Tuning a minibinder against a toxin from Alphaproteobacteria

The target is a toxin from Alphaproteobacteria, possibly a single domain of it: MPAEERYSLRLTPQAEDDMEEIWLHGVAEWSPEQADRYIDGITAVFDLLCAMPGIARERPEFNPPVRIHPSGAHLIIYRTIGVRLDVLRVLGGRQNWPILLEVLE

The starting minibinder is: MKIEVYKGFRIRRVAFLADGKVYVIEKPPGVRFESDEERAEFFVSEFAKAAGLSEEDFEEARRKLLEAIARKSR

Folding the sequences together gives this model.
């Protein structure tokens, strides 16, 4: 069961790369200002997940099991370890994310 | 000229908007900066090479980047 205390946030190196690629894509397709706002939206959802890590169900069909929560056009793939929330990936909803999750290790 | 500065996630890239043109400067892999001042100097120097900046524009870009770094989320 999710704890009532706030979880600490960690992004894996892959998740950090995902965030940078999202920002770069947004600069190219929209504007630097809009890209910043989009990234801010994602990081606000990270804060929500740290306060309520169990808002998304655990998905046992993945190994290791993960939780998935949307933000804009992206899906935040995360798990908890103790009171730490690990963001594993931030993937586009139109990407083939089930296949991409097969290589989380 | 009018200069706007937008930093990327973890400040691996910085976008400078000058006179309607966007310049994106990327930190080289493996480079580490010892201070925010050193980081700002790198990005603004690369921007200056690409855009051709007066001394006044260089200092404005540097100031704005340092402000953007300082505004990082609380």

All structures and binding outcomes here are predictions from a modeled interface, not measurements.

Q: The binder's Gly8 sits in a loop and only grazes the target's Glu20 and Trp23. What does G8V do?

A: Predicted affinity is lower, and the starting design remains the incumbent, the best so far. The variant cannot be placed reliably on the target, so its contacts are unknown. A branched, nonpolar side chain may suit this loop poorly.

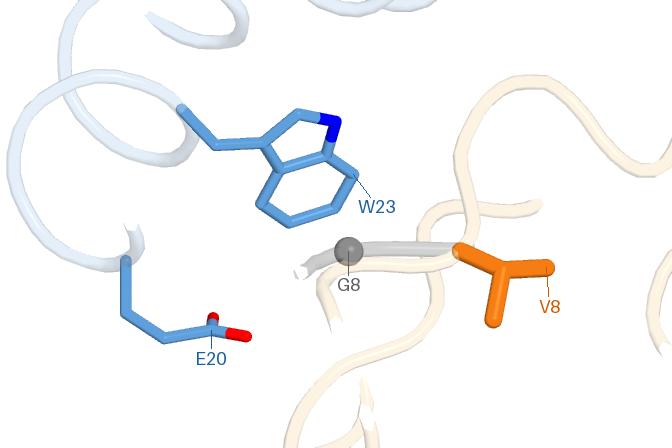
G8V is laid onto the earlier design's pose, with the old residue gray, the new side chain orange and the target's Glu20 and Trp23 blue. Each close-up shows one of several predicted models, with close polar atoms joined by dashes; only those that persist from model to model count as bonds in the text.

Q: Lys7, on the binder's first strand, makes marginal contact with the target's Trp23 and Asp36. How does K7I fare?

A: It outperforms the incumbent in silico and is carried forward. Ile7 touches the same residues just as lightly, but the binder's Lys72 gains a salt bridge to target Asp36. Isoleucine favors strands, so it may help indirectly by steadying the backbone.

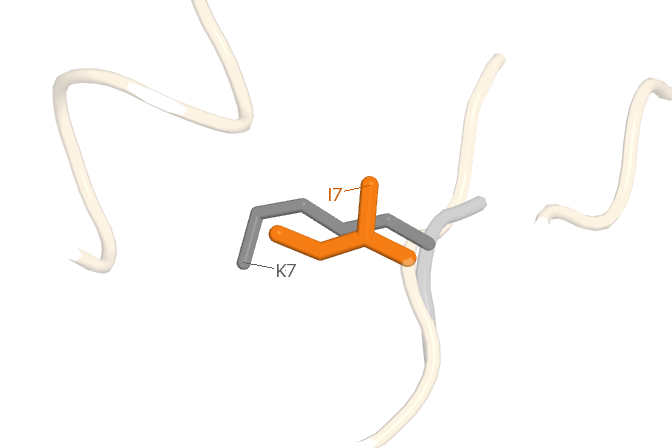
K7I is shown with no target residue near enough to draw.

Q: On the binder's second strand, Arg13 forms a salt bridge with the target's Glu20 and rests against its Trp23 and Leu24. What follows from R13W?

A: The variant is predicted to bind much worse, and no dependable complex emerges. Arginine offers both a hydrocarbon stem for packing and a positive tip for pairing. Tryptophan loses the charge, and its rigid rings probably fit the space poorly.

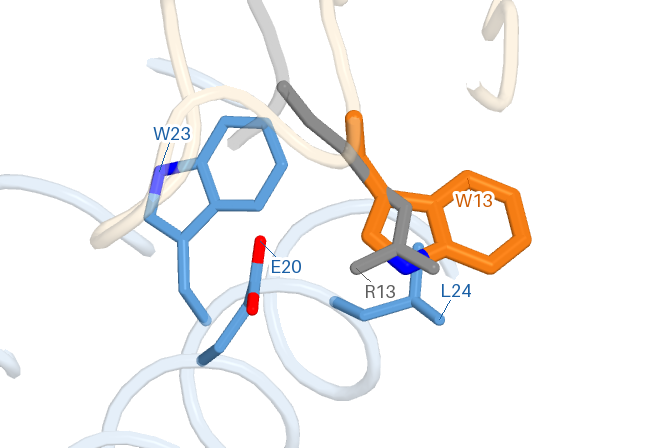
R13W appears beside the target's Glu20, Trp23 and Leu24.

Q: In the binder's loop, Phe9 lies against target Leu11, Glu16 and Met19 and has a backbone hydrogen bond to Glu20, while Arg10 forms a salt bridge with target Glu16. Glu55, in the binder's second helix, has no lasting target contact. What comes of F9Y+R10Q+E55P?

A: Predicted affinity is higher, and all three mutations are kept. Tyr9 retains the old contacts and adds packing against target Glu20 and Ile39. Gln10 trades the salt bridge for packing on target Glu16, a hydrogen bond to Asp17 and a backbone hydrogen bond to Glu20. Pro55 makes no steady contact. Elsewhere, binder Arg13 gains a salt bridge to target Glu21, and binder Lys72 loses its bridges to target Asp36 and Asp40. The loop may fit more closely, but this round cannot credit any one mutation.

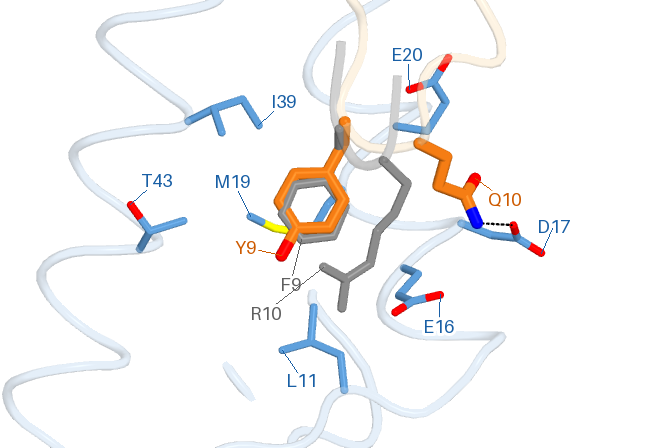
F9Y+R10Q is shown among the target's Leu11, Glu16, Asp17, Met19, Glu20, Ile39 and Thr43.

Q: The binder's Gly8 still only brushes the target's Glu20 and Trp23. What is the effect of G8L?

A: It underperforms in silico by a wide margin. Leu8 does pack against both residues, but the binder shifts. Its Tyr9 loses target Glu16 and Met19, its Tyr6 exchanges target Glu33 for Trp23 and Asp36, and its Glu4 nears the like-charged target Glu33. The local gain seems to cost the fit elsewhere.

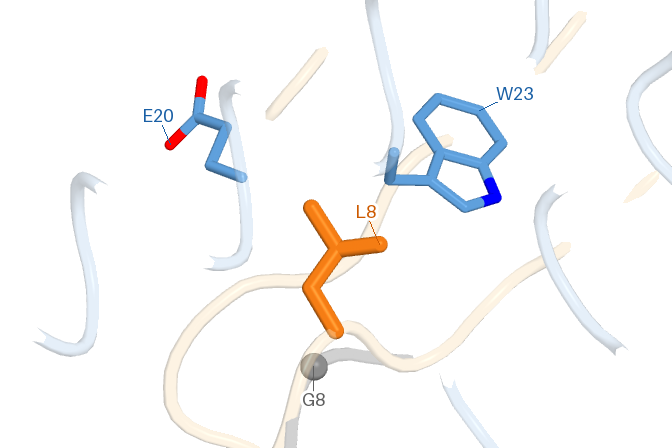
G8L is shown with the target's Glu20 and Trp23, the old binder laid onto the new pose.

Q: Tyr6, on the binder's first strand, leans on the target's Pro32 and Glu33. How does Y6R compare?

A: Predicted affinity is far lower, and the binder's placement becomes uncertain. Although arginine could pair with nearby acidic residues, the flat ring against proline probably matters more.

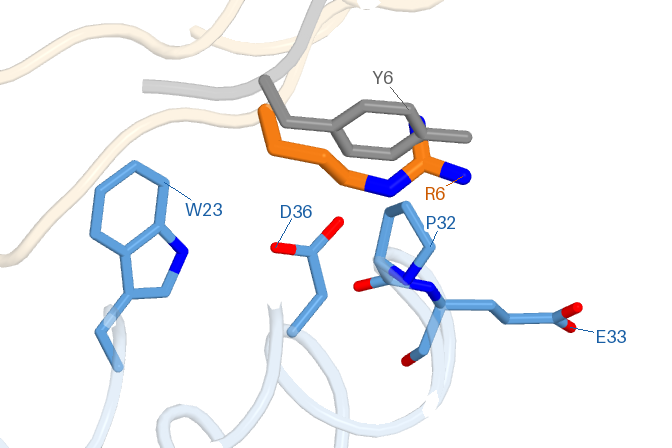
Y6R is drawn with the target's Trp23, Pro32, Glu33 and Asp36.

Q: The binder's Tyr9 nestles among target Leu11, Glu16, Met19, Glu20 and Ile39, with a backbone hydrogen bond to Glu20. What happens with Y9R?

A: This design is predicted to bind far worse and has no trustworthy bound structure. The leucine, methionine and isoleucine form a greasy patch where burying a charge is likely costly.

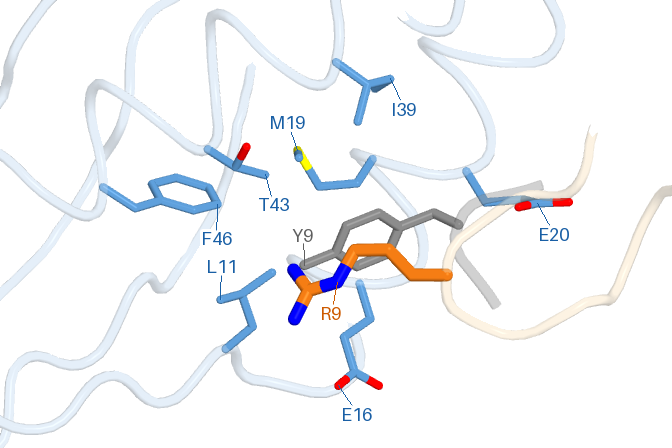
Y9R is laid onto the earlier design's pose, with the target's Leu11, Glu16, Met19, Glu20, Ile39, Thr43 and Phe46.

Q: Arg12, in the binder's loop, makes salt bridges to the target's Asp17 and Glu21 and lies along its Glu20. Where does R12A leave the design?

A: It underperforms the incumbent in silico. Ala12 hardly reaches target Glu20, and both salt bridges disappear, which suggests that this acidic stretch favors a positive partner.

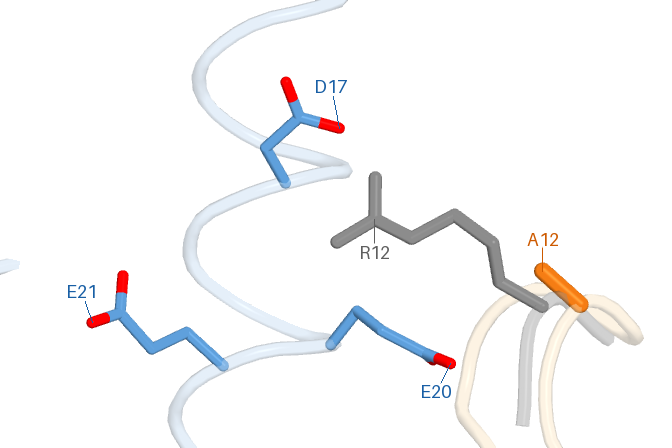
R12A is shown with the target's Asp17, Glu20 and Glu21.

Q: R12N puts a polar amide in place of the same arginine, the partner of target Asp17, Glu20 and Glu21. What is the result?

A: Predicted affinity is much lower. Asn12 keeps only a faint contact with target Glu20, and is presumably too short, as well as uncharged, to replace arginine. The contacts do not explain why it fares worse than alanine.

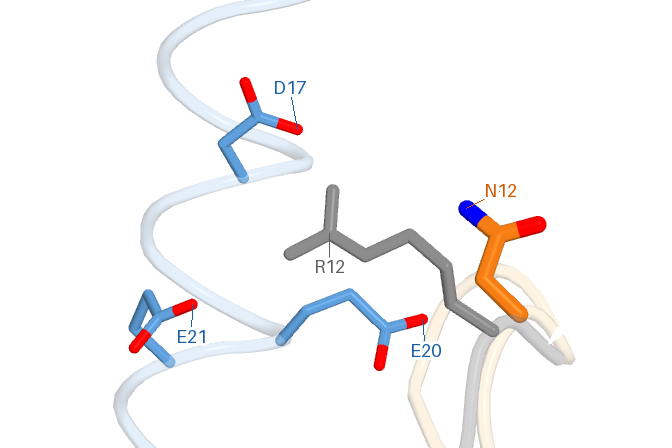
R12N appears alongside the target's Asp17, Glu20 and Glu21.

Q: Ala15, on the binder's second strand, sits against the target's Trp23 and Pro32. What does A15M bring?

A: The variant heavily underperforms in silico, with no reliable bound arrangement. Alanine's methyl group may already fill the available space, so that methionine holds the surfaces apart.

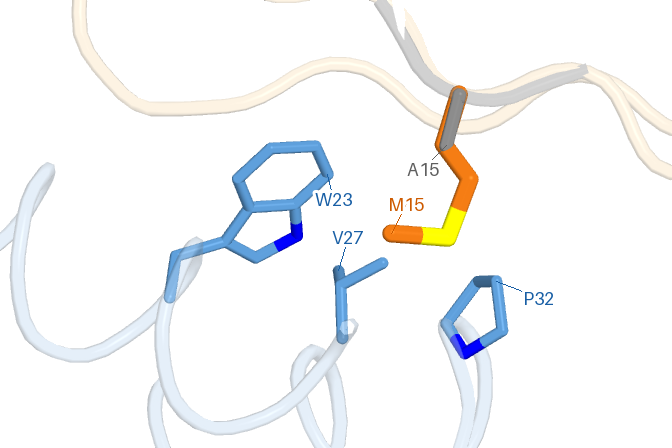
A15M is laid onto the earlier design's pose beside the target's Trp23, Val27 and Pro32.

Q: Y9H changes the ring at binder Tyr9, which contacts target Leu11, Glu16, Met19, Glu20 and Ile39. How does this round go?

A: Binding is predicted to be much worse, and the complex is too uncertain to read. Histidine is smaller and more polar than tyrosine or phenylalanine, and probably covers the nonpolar patch less well.

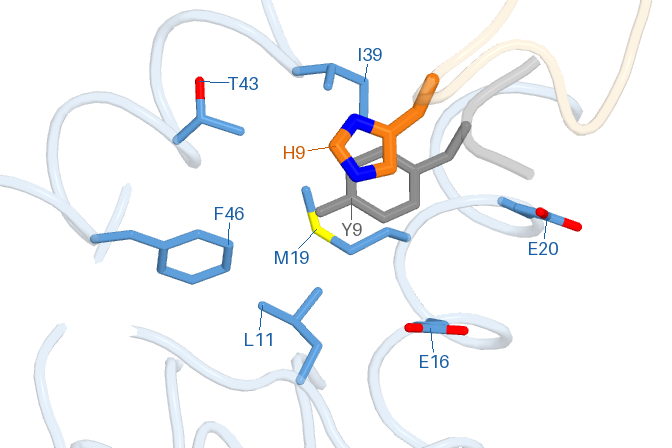
Y9H is shown among the target's Leu11, Glu16, Met19, Glu20, Ile39, Thr43 and Phe46.

Q: Back at binder Gly8, on the fringe of target Glu20 and Trp23, what about G8H?

A: Predicted affinity is far lower. With no convincing placement to inspect, one can only suspect that the ring crowds its neighbors or distorts the loop.

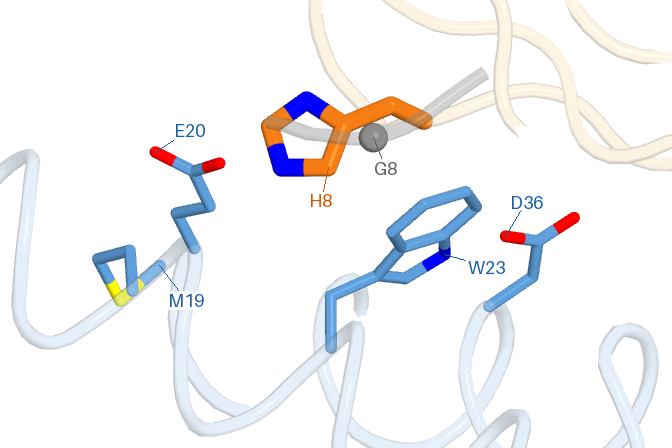
G8H is drawn with the target's Met19, Glu20, Trp23 and Asp36.

Q: G8A adds a methyl group to that glycine, next to target Glu20 and Trp23. What does it do?

A: It is predicted to bind far worse, and its position on the target is unresolved. Bulk alone cannot be the reason, since the larger valine costs less, albeit in an earlier design. A nonpolar group may be a poor neighbor for the target's glutamate.

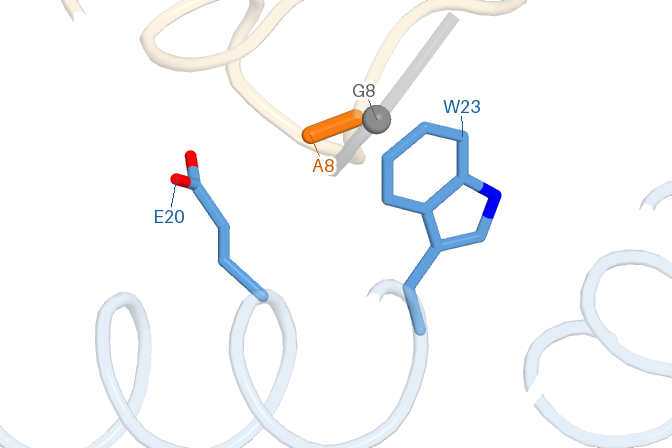
G8A appears with the target's Glu20 and Trp23.

Q: Binder Arg12 bridges target Asp17 and Glu21 while packing along Glu20. How does R12M, with its long, uncharged side chain, perform?

A: Predicted affinity is lower. Met12 only skims target Glu20, although binder Ile7 gains a backbone hydrogen bond to target Trp23. Length apparently cannot make up for the missing salt bridges.

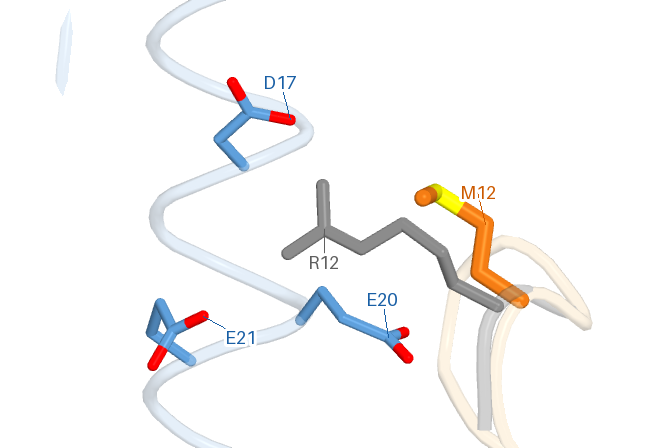
R12M is shown near the target's Asp17, Glu20 and Glu21.

Q: R12K offers target Asp17, Glu20 and Glu21 an amine in place of that arginine's guanidinium group. What is the outcome?

A: Predicted affinity is essentially unchanged, so the incumbent keeps Arg12. Lys12 preserves the salt bridge to target Asp17 and the packing on Glu20, but not the bridge to Glu21. A positive charge on a long side chain seems to be what counts.

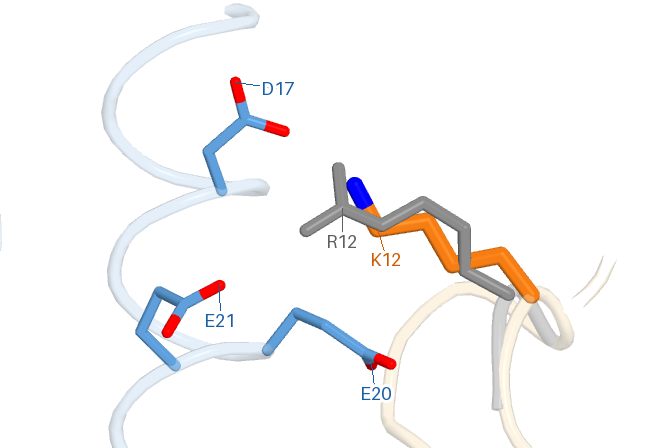
R12K is drawn beside the target's Asp17, Glu20 and Glu21.

Q: G8S places a hydroxyl-bearing side chain at binder Gly8, which lightly touches target Glu20 and Trp23. How does it fare?

A: It outperforms the incumbent in silico and replaces it. Ser8 hydrogen bonds to target Glu20 and packs against Trp23. Binder Ile7 gains a backbone hydrogen bond to target Trp23, and binder Tyr6 gains packing on target Asp36. Binder Tyr9 picks up target Thr43 while losing Glu16 and Ile39. Serine probably suits the site by being both small and able to bond to the glutamate, a combination the other replacements lack.

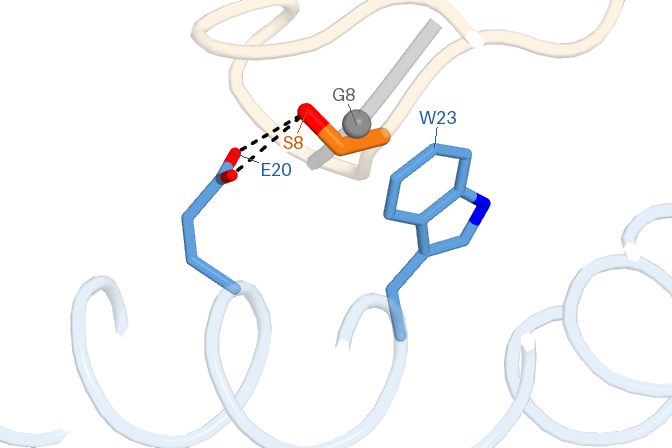
G8S is shown with the target's Glu20 and Trp23.

The best design overall carries K7I+G8S+F9Y+R10Q+E55P. It has a confidently modeled interface and is predicted to bind far better than the start. Its sequence is: MKIEVYISYQIRRVAFLADGKVYVIEKPPGVRFESDEERAEFFVSEFAKAAGLSPEDFEEARRKLLEAIARKSR

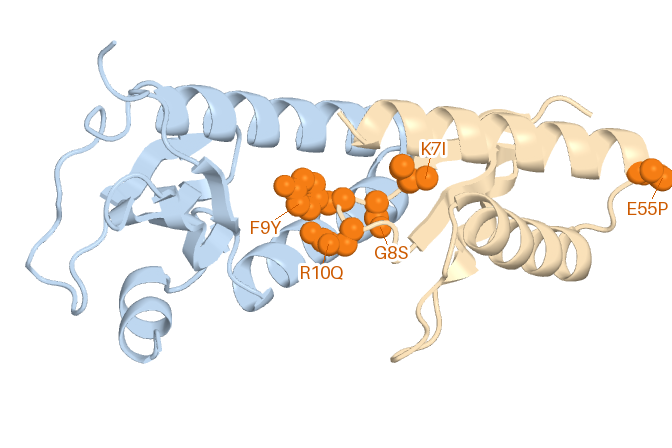
The whole final complex shows the target in pale blue and the binder in pale orange, with side chains that differ from the start as orange spheres.

Against this target, the predictions favor an interface carried mainly by binder positions 6 to 15. They favor an aromatic ring at position 6 against target Pro32, and a large, uncharged aromatic at position 9 against target Leu11 and Met19. Position 8 does best with serine bonding to target Glu20, and position 15 with a small residue beside target Trp23 and Pro32. Long, positive side chains at positions 12 and 13 pair with target Asp17 and Glu20. Isoleucine is preferred to lysine at position 7, and glutamine fits at position 10, though its own contribution is untested. At the edges, binder Val22 meets target Pro32, and binder Lys72 again pairs with target Asp36.

The predictions disfavor removing the positive charge at binder position 12 or 13, replacing either tyrosine with arginine, or putting histidine at position 9. They also weigh against methionine at position 15 and nonpolar or bulky side chains at position 8.